Recognition of a DUF4286 family protein by a nanobody

The target is a DUF4286 family protein from Acidocella sp., possibly a single domain of it. All structures here come from modelling, and all effects on binding are predictions made by scoring them, not measurements.

Target sequence: SEEPEMPNTLMLVFTKPLSPELEGEYNEWYSNKHLWDLTGVPGVIAATRYSMAEAFVPPGAPDGPRNYLAIYEIEGDSAEDIQRFWDALIAGIGFGGVDASATLDFSTISVSFAVPITPRVTRG

Starting nanobody: QVQLVESGGGLVQPGGRLRLSCAASGFIFSRINVQWYRQSPGTERELVAAISSSGSSIDYGDSVKGRFTISRDNAKTTVYLEMNSLKPEDTATYYCSALWVFQPYWGRGTQVTVSS

In silico complex, binder last:
């Protein structure tokens, strides 16, 4: 039998705008510049943004934070691959650094990494 | 090693003024955005002022707009917060923060006390 290919690792970045007044500028910068800049960093395969503020909230669910989520697919499927990517990103290798906007709330940024433990499962 | 060090805090009477400094080292200073926050005991940290890496984008918290001015000096790798018309409600620990590659860095803070 053939071995299924594992999906790439993920970097999950939760952010929110500094204020409601800056939300438009924050989204414009993030979606139209920042996300694209990140796809140019070695190891980044793809990126997609999500809005948590507009998500359906099941009845009885507790109030959640008003956040945006950027999901980046990072080449590789292991903790070693994540470490290599992170070290390169911190060093600014290949791009002279990644720009950040003054519209971000620095006090609430959350970055997490996830390593795949199954292949992608589909009906199919 | 990156580091942020705030200075310039102190005790001042209402209506007075102070200038805070945030000295940055170890960063590529021209590429960092810097924000000032403040926090009083028992409250959440609140935004005071923000300045982009180029200095072209500046924002202020509603409670300080018109009284505080943020600026940066890239040659000295320092961001300033000029505080005028100080009020007792401005009493707080003031922190500067810089964002580098999704990671916020914080200084230890400087105390500002506005009291008669």
């Amino acid at each position: 039998s053939e071995e299924p290919e594992m999906p790439n690792t993920l970097m999950l970045v939760f952010t929110k705008p500094l204020s409601p007044e800056l939300e438009g500028e924050y989204n414009e910068w993030y979606s139209n510049k920042h996300l694209w800049d990140l796809t140019g960093v070695p190891g980044v395969i793809a990126a997609t943004r999500y809005s948590m503020a507009e998500a359906f909230v099941p009845p009885g669910a507790p109030d959640g934070p008003r956040n945006y989520l950027a999901i980046y697919e990072i080449e590789g499927d292991s903790a070693e691959d994540i470490q290599r990517f992170w070290d390169a990103l911190i060093a600014g290798i290949g791009f002279g650094g990644v720009d950040a906007s003054a519209t971000l709330d620095f006090s609430t940024i959350s970055v997490s990494f996830a390593v795949p433990i199954t292949p992608r499962v589909t009906r199919g | 090693q990156v580091q942020l060090v705030e200075s310039g805090g102190g005790l001042v009477q209402p209506g007075g003024r102070l200038r805070l400094s945030c000295a940055a080292s170890g960063f590529i200073f021209s590429r960092i955005n810097v924000q000032w926050y403040r926090q009083s005991p028992g409250t959440e940290r609140e935004l005071v002022a923000a300045i982009s890496s180029s200095g072209s984008s500046i924002d202020y918290g509603d409670s300080v707009k018109g009284r505080f001015t943020i600026s940066r000096d890239n040659a000295k790798t320092t961001v300033y917060l000029e505080m005028n018309s100080l009020k007792p409600e401005d009493t707080a620990t003031y922190y500067c923060s810089a964002l580098w590659v999704f990671q916020p860095y914080w200084g230890r803070g400087t105390q500002v006390t506005v009291s008669s």

Residues are numbered sequentially along each chain, with no antibody scheme. The starting design lies along a target loop running from Ala100 to Ile109. Binder Asn33 and Gln35, in the first binding loop (CDR1), hydrogen-bond to its backbone, as does framework Tyr37, which also bonds to target Asp105. From CDR3, binder Leu99 and Pro104 rest against target Phe106, while Val101 and Phe102 reach a largely nonpolar region that includes target His34, Leu89 and Val111. CDR2 contributes little.

1. The first variant changes serine 57 to glycine in CDR2, where the serine only grazes target Glu25. It ranks about level with the starting design and is not kept. Glycine makes no lasting contact, suggesting that this side chain matters little.

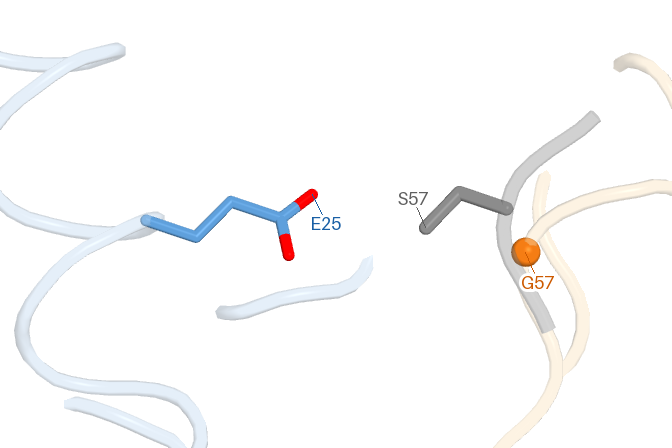
Serine 57 to glycine beside target Glu25, with the old side chain gray, the new one orange and target residues blue. The close-ups each come from a single predicted structure, whose polar contacts are dashed; the text follows the consensus of the predictions, so the two can differ.

2. Leucine 99, which lies against target Ala100, Phe106 and Ile109, is changed to alanine. The modelled interaction gets stronger, and this becomes the best design so far. Alanine retains only the Phe106 contact, but binder Gln35 gains a hydrogen bond to that residue's backbone and binder Ser97 meets it too. The smaller side chain probably lets the target loop settle closer.

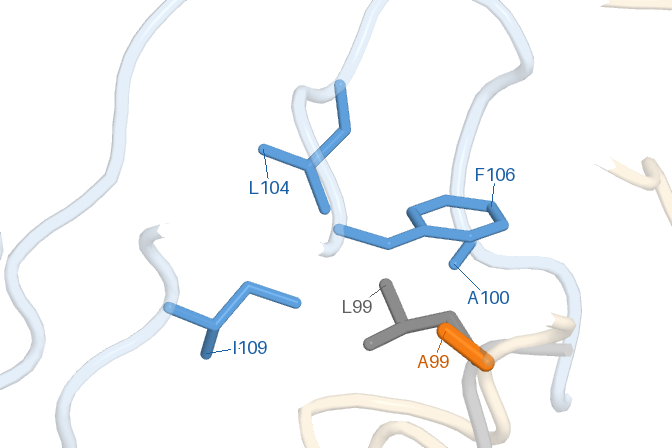
Leucine 99 to alanine, with target Ala100, Phe106 and Ile109.

3. Alanine 98 to methionine is paired with valine 101 to phenylalanine. The alanine brushes target Phe106; the valine contacts target Leu89 and Phe95 and shares a backbone hydrogen bond with Val98. Predicted affinity is much lower. Methionine remains marginal, while phenylalanine adds target Ile90 but loses the backbone bond. The ring may be too bulky for close backbone pairing, although the two mutations are not separated.

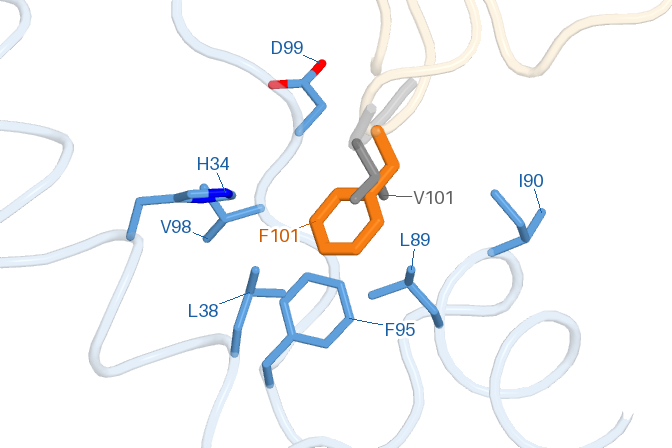
Valine 101 to phenylalanine, with target Leu89, Ile90, Phe95 and Val98.

4. This variant combines asparagine 33 to leucine with serine 52 to tryptophan. The asparagine bonds to the backbone of target Ala100 and touches Ala102, which the serine just reaches. The calculation strongly disfavors the pair and finds no reliable binding arrangement. Crowding near target Ala102 is a plausible cause, and either mutation could be responsible.

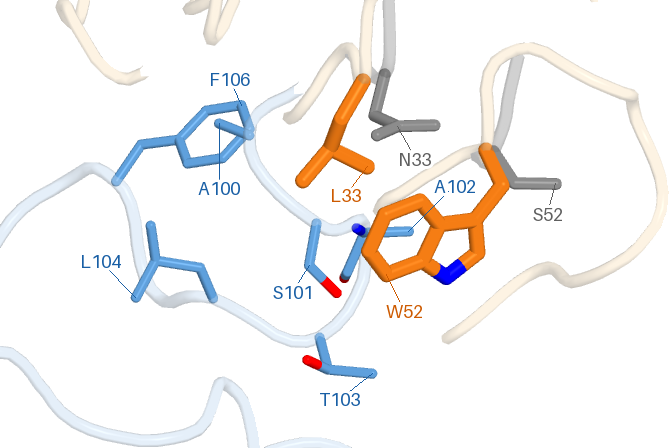
Asparagine 33 to leucine and serine 52 to tryptophan, laid onto the earlier pose near target Ala100 to Ala102.

5. Serine 52 to isoleucine accompanies alanine 98 to methionine, replacing residues in faint contact with target Ala102 and Phe106, respectively. The ranking is essentially unchanged, so the best design so far stands. Isoleucine now rests on Ala102, but binder Ser97 loses Phe106. Since methionine is tolerated here, the phenylalanine is the likelier culprit in variant 3.

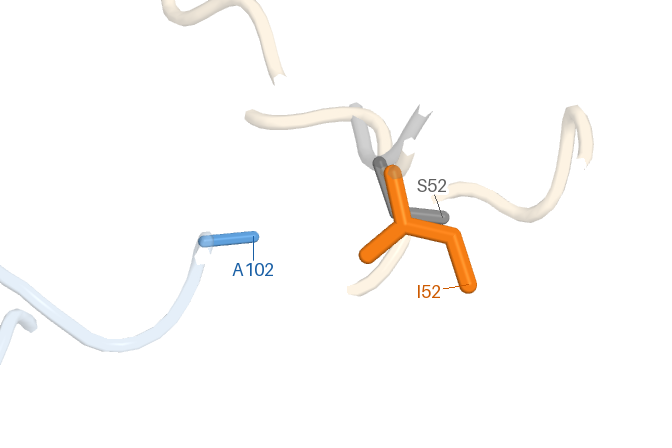
Serine 52 to isoleucine beside target Ala102.

6. The mutations are asparagine 33 to methionine and alanine 99 to tryptophan. The asparagine engages target Ala100 and Ala102, and the alanine touches target Phe106. By the score the variant is far inferior, and the model cannot place it with confidence. Both new side chains are larger and face the same target loop, which may lack room for them.

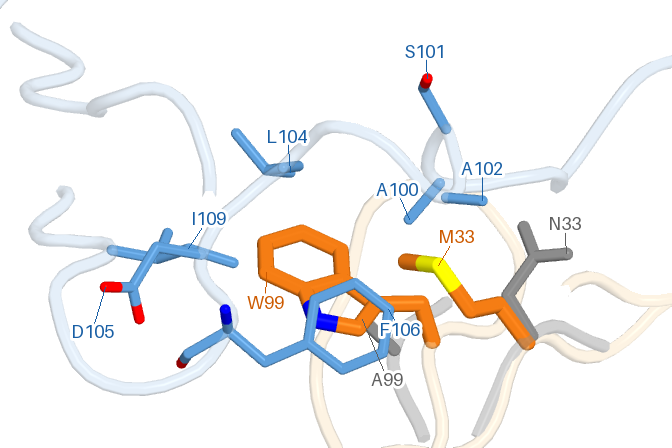
Asparagine 33 to methionine and alanine 99 to tryptophan, laid onto the earlier pose near target Ala100, Ala102 and Phe106.

7. Serine 52 to aspartate comes with glutamine 103 to isoleucine. The serine skims target Ala102, and the glutamine skims target Trp86 and Ile90. Predicted affinity is higher, and both mutations are carried forward. Aspartate stays peripheral, whereas isoleucine fits against Trp86 and Ile90, and binder Phe102 also gains Trp86. Covering this nonpolar face of a helix could explain the gain, though neither mutation is tested alone.

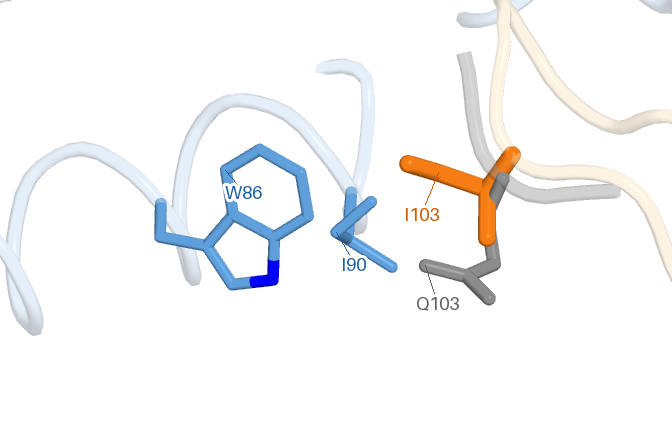
Glutamine 103 to isoleucine, with target Trp86 and Ile90.

8. Tryptophan 100 to proline is joined by phenylalanine 102 to asparagine. The tryptophan bonds to the backbone of target Ile90 and covers Gly97 to Asp99; the phenylalanine sits among nonpolar target residues including Leu38, Trp86, Leu89 and Val111. The variant ranks lower. Proline touches only target Ile93, and asparagine hydrogen-bonds to target Tyr30 and His34. These bonds apparently do not repay the loss of two aromatic groups.

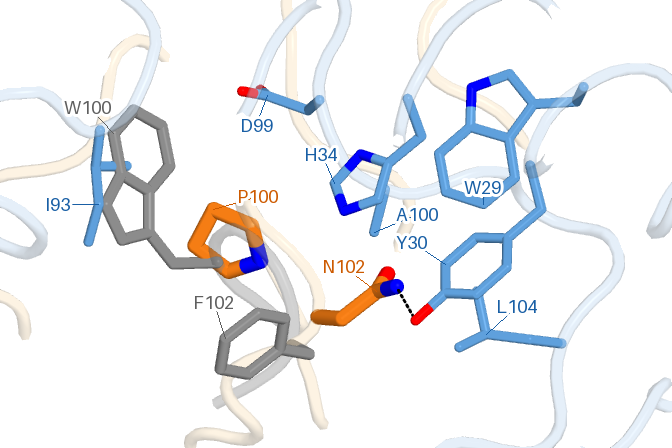
Tryptophan 100 to proline and phenylalanine 102 to asparagine, with target Tyr30, His34 and Ile93.

9. Here valine 101 to arginine accompanies phenylalanine 102 to asparagine. The valine touches target Phe95 and pairs with the Val98 backbone, and the phenylalanine occupies its nonpolar pocket. The modelled interaction gets much weaker. Arginine lies along target Leu89 and Phe95, asparagine bonds to target His34, and binder Trp100 loses target Gly97 and Val98. A long, charged side chain may disturb this nonpolar region.

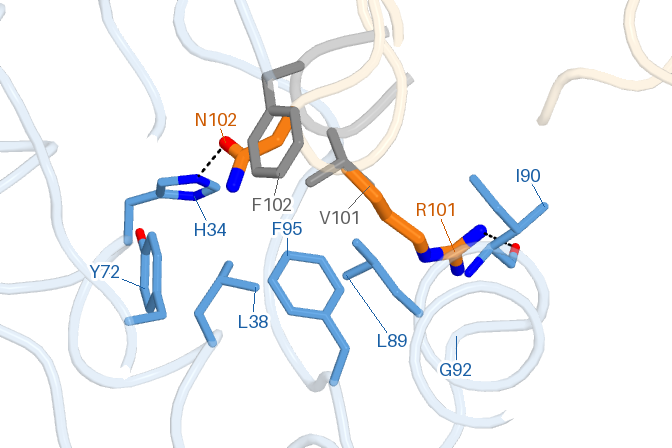
Valine 101 to arginine and phenylalanine 102 to asparagine, with target His34, Leu89 and Phe95.

10. Glutamine 35 to leucine is combined with alanine 99 to methionine. The glutamine touches target Leu18 and bonds to the backbone of Leu104 and Phe106; the alanine touches Phe106 and pairs with the target's Ala100 backbone. The variant ranks far lower, with no dependable docking geometry. Leucine cannot supply the amide's hydrogen bonds, and methionine adds bulk nearby, so both may contribute.

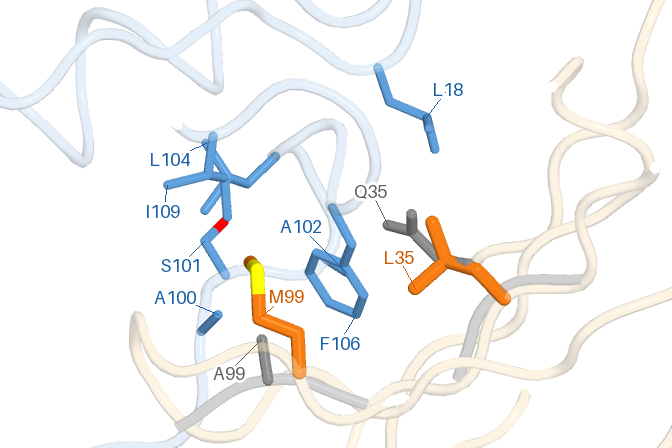
Glutamine 35 to leucine and alanine 99 to methionine, laid onto the earlier pose near target Leu18, Leu104 and Phe106.

11. Aspartate 59, at the edge of target Leu18 and Leu22, goes to isoleucine, and alanine 98, brushing target Phe106, goes to proline. The pair is heavily disfavored by the calculation, and its placement is uncertain. Such slight contacts do not explain the result. Proline might distort the binder's backbone at the base of CDR3.

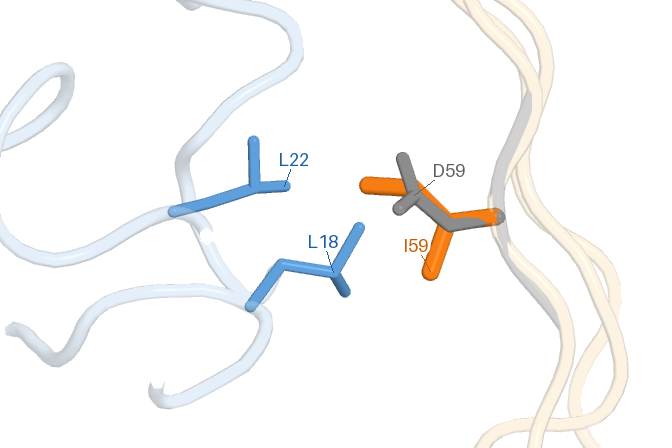
Aspartate 59 to isoleucine, laid onto the earlier pose near target Leu18 and Leu22.

12. Asparagine 33 to proline is paired with isoleucine 103 to phenylalanine. The asparagine bonds to target Ala100 and touches Ala102, while the isoleucine covers target Trp86 and Ile90. Predicted affinity is about the same, and neither mutation is kept. Proline gives up the hydrogen bond but contacts target Ala100, Ser101, Ala102 and Phe106; phenylalanine keeps only Trp86. A gain and a loss may be cancelling.

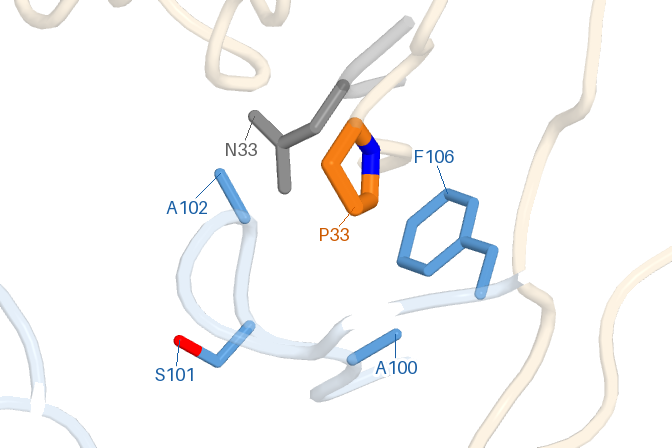
Asparagine 33 to proline, with target Ala100, Ser101, Ala102 and Phe106.

13. This variant carries alanine 99 to arginine and tryptophan 100 to arginine. The alanine adjoins target Ala100 and Phe106, and the tryptophan spans target Ile90 and Gly97 to Asp99. It is far inferior by the score, and no convincing complex emerges. Although target Asp99 and Asp105 are nearby, two long cations are probably poor substitutes for a methyl group and a flat ring.

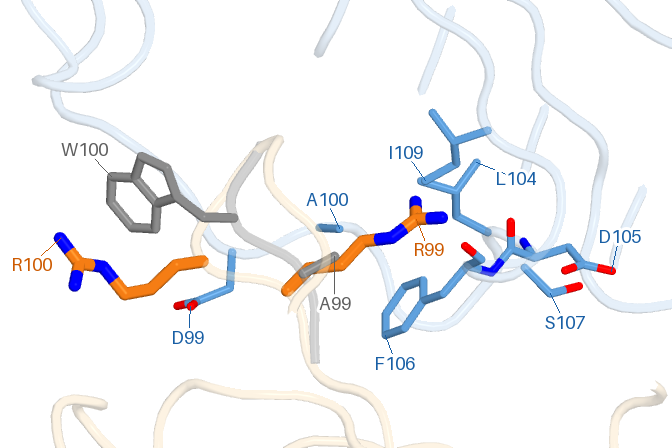
Alanine 99 to arginine and tryptophan 100 to arginine, laid onto the earlier pose near target Asp99, Asp105 and Phe106.

14. Valine 101 to arginine is made alone, replacing the residue that meets target Phe95 and the Val98 backbone. Predicted affinity falls sharply. Arginine touches only target Gly92, and binder Trp100 loses its hydrogen bond to target Ile90. This mutation could thus account for variant 9 by itself, and the site seems to prefer a compact, nonpolar residue.

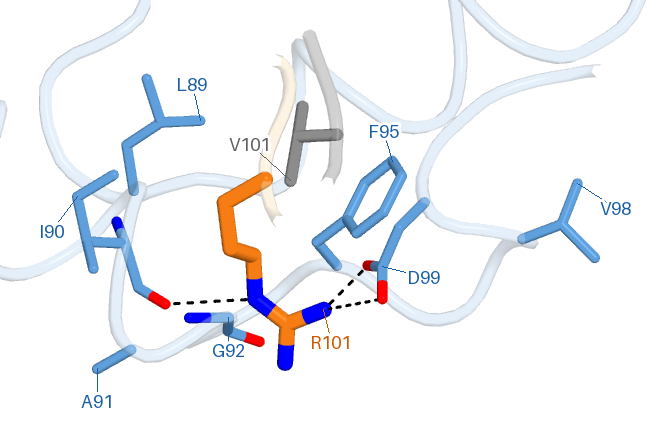
Valine 101 to arginine, with target Ile90, Gly92, Phe95 and Val98.

15. The mutations are isoleucine 32 to valine and aspartate 52 to glycine, at positions that lightly touch target Asp99 and Ala102, respectively. The modelled interaction gets weaker. Both replacements stay marginal, and the backbone bond between binder Ala99 and target Ala100 disappears. The mutated residues' own contacts offer no explanation.

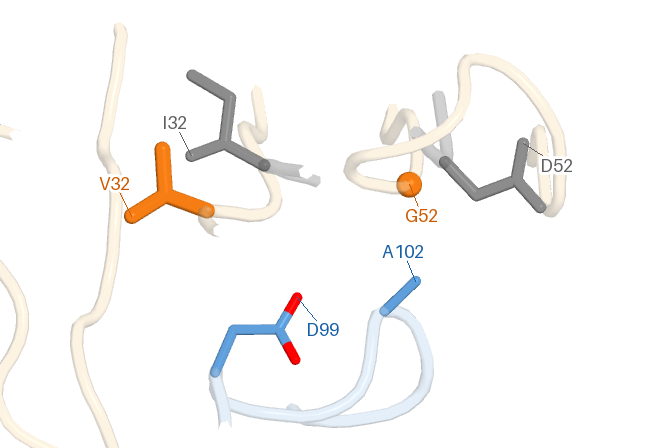
Isoleucine 32 to valine and aspartate 52 to glycine, with target Asp99 and Ala102.

16. Arginine 31 to lysine comes with serine 97 to aspartate. The arginine forms a salt bridge with target Asp99, and the serine rests on target Phe106. The variant ranks much lower. Lysine holds no stable contact, aspartate only grazes Phe106 and Ser107, and binder Ala99 and Val101 lose their backbone bonds to the target. The broken salt bridge, a charge beside the aromatic ring, or both may be responsible.

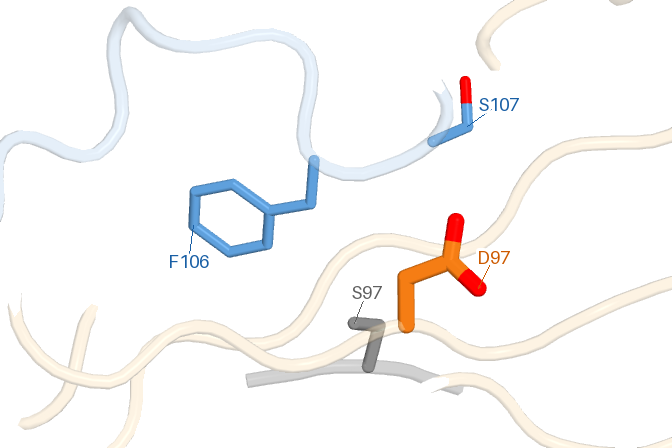
Serine 97 to aspartate, with target Phe106 and Ser107.

17. Phenylalanine 102 to asparagine is made alone, removing the ring from among target Leu38, Trp86, Leu89, Val111 and their neighbors. The calculation disfavors it. Asparagine bonds to target Tyr30 and His34, but binder Ala99 and Val101 again lose their backbone bonds. In this setting the polar contacts seem worth less than those surrendered.

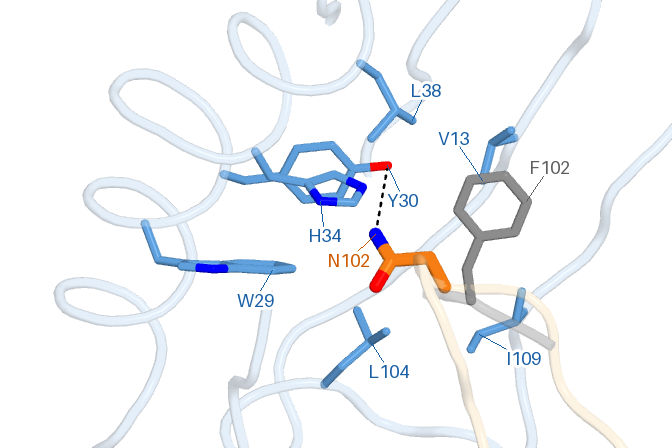
Phenylalanine 102 to asparagine, with target Tyr30, His34 and Leu38.

18. Asparagine 33 to proline is combined with phenylalanine 102 to asparagine. The old asparagine engages target Ala100 and Ala102, and the phenylalanine fills the nonpolar pocket. The variant is superior by the score and becomes the best design so far. Proline lies along target Ala100 to Ala102, Asn102 bonds to target Tyr30 and His34 and touches Trp29, and binder Trp100 gains target Phe95. Only the proline distinguishes this from variant 17, so it helps when Asn102 is present, perhaps by seating the nanobody in a way that suits the polar contacts.

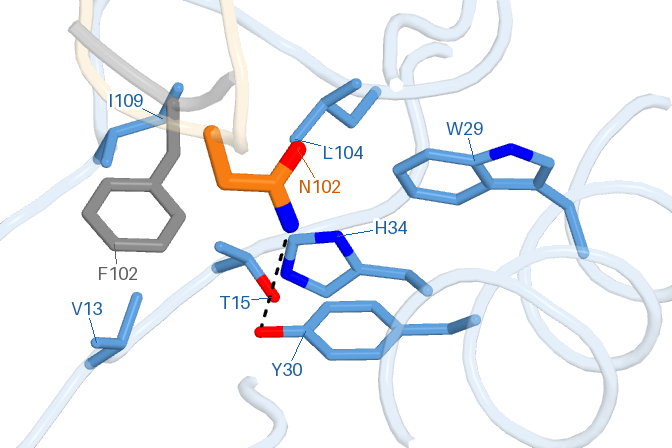
Phenylalanine 102 to asparagine, with target Trp29, Tyr30 and His34.

19. Isoleucine 103 to glutamate is paired with proline 104 to alanine. The isoleucine contacts target Trp86, Ile90 and Val111, and the proline touches target Ile109. Predicted affinity is far lower. Glutamate scarcely reaches the helix, alanine meets target Phe106 instead of Ile109, and binder Trp100 loses target Ile90 and Phe95. A carboxylate probably suits this nonpolar patch poorly, and removing proline may also loosen CDR3.

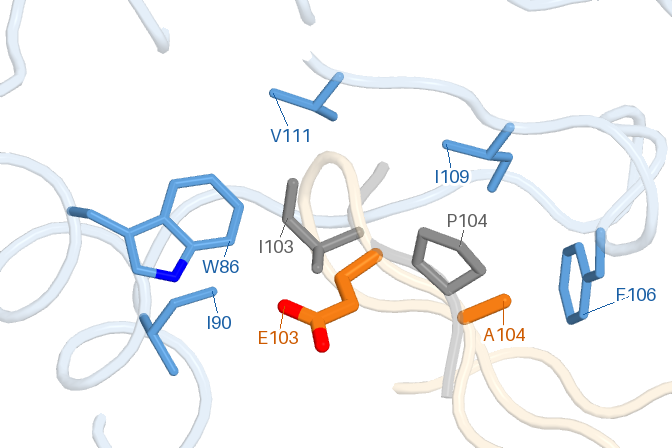
Isoleucine 103 to glutamate and proline 104 to alanine, with target Trp86, Ile90, Phe106 and Ile109.

The best design overall is variant 18, which ranks far above the start and has a confidently predicted interface. It carries Pro33, Asp52, Ala99, Asn102 and Ile103.

Final nanobody: QVQLVESGGGLVQPGGRLRLSCAASGFIFSRIPVQWYRQSPGTERELVAAIDSSGSSIDYGDSVKGRFTISRDNAKTTVYLEMNSLKPEDTATYYCSAAWVNIPYWGRGTQVTVSS

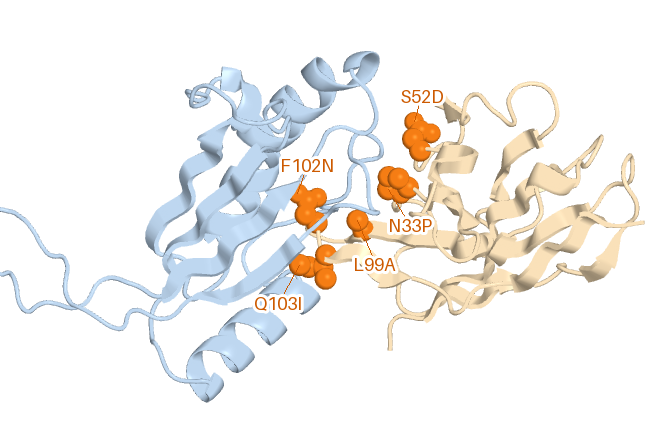
The final complex, with the target pale blue, the binder pale orange and side chains that differ from the start as orange spheres.

Against this target, the predictions favor a close fit to the loop around its Phe106. That means small binder residues at 97 and 99, proline at 33 beside target Ala100 to Ala102, and Gln35 and Tyr37 to hydrogen-bond to the loop's backbone. On the target's nonpolar surface around Trp86, Leu89, Ile90 and Phe95, they favor binder Trp100, a compact valine at 101 and isoleucine at 103. Position 102 can use phenylalanine for nonpolar packing or asparagine for bonds to target Tyr30 and His34, but asparagine is favored only together with Pro33.

The clearest thing to avoid is arginine at binder position 101. Evidence from paired mutations also argues against long or bulky residues at 33 and 99, an aromatic ring at 101, acidic residues at 97 and 103, proline at 98 and loss of the amide at 35. Extra contacts alone are a poor guide, since a smaller side chain can improve the modelled fit and a mutation's value can depend on its partner.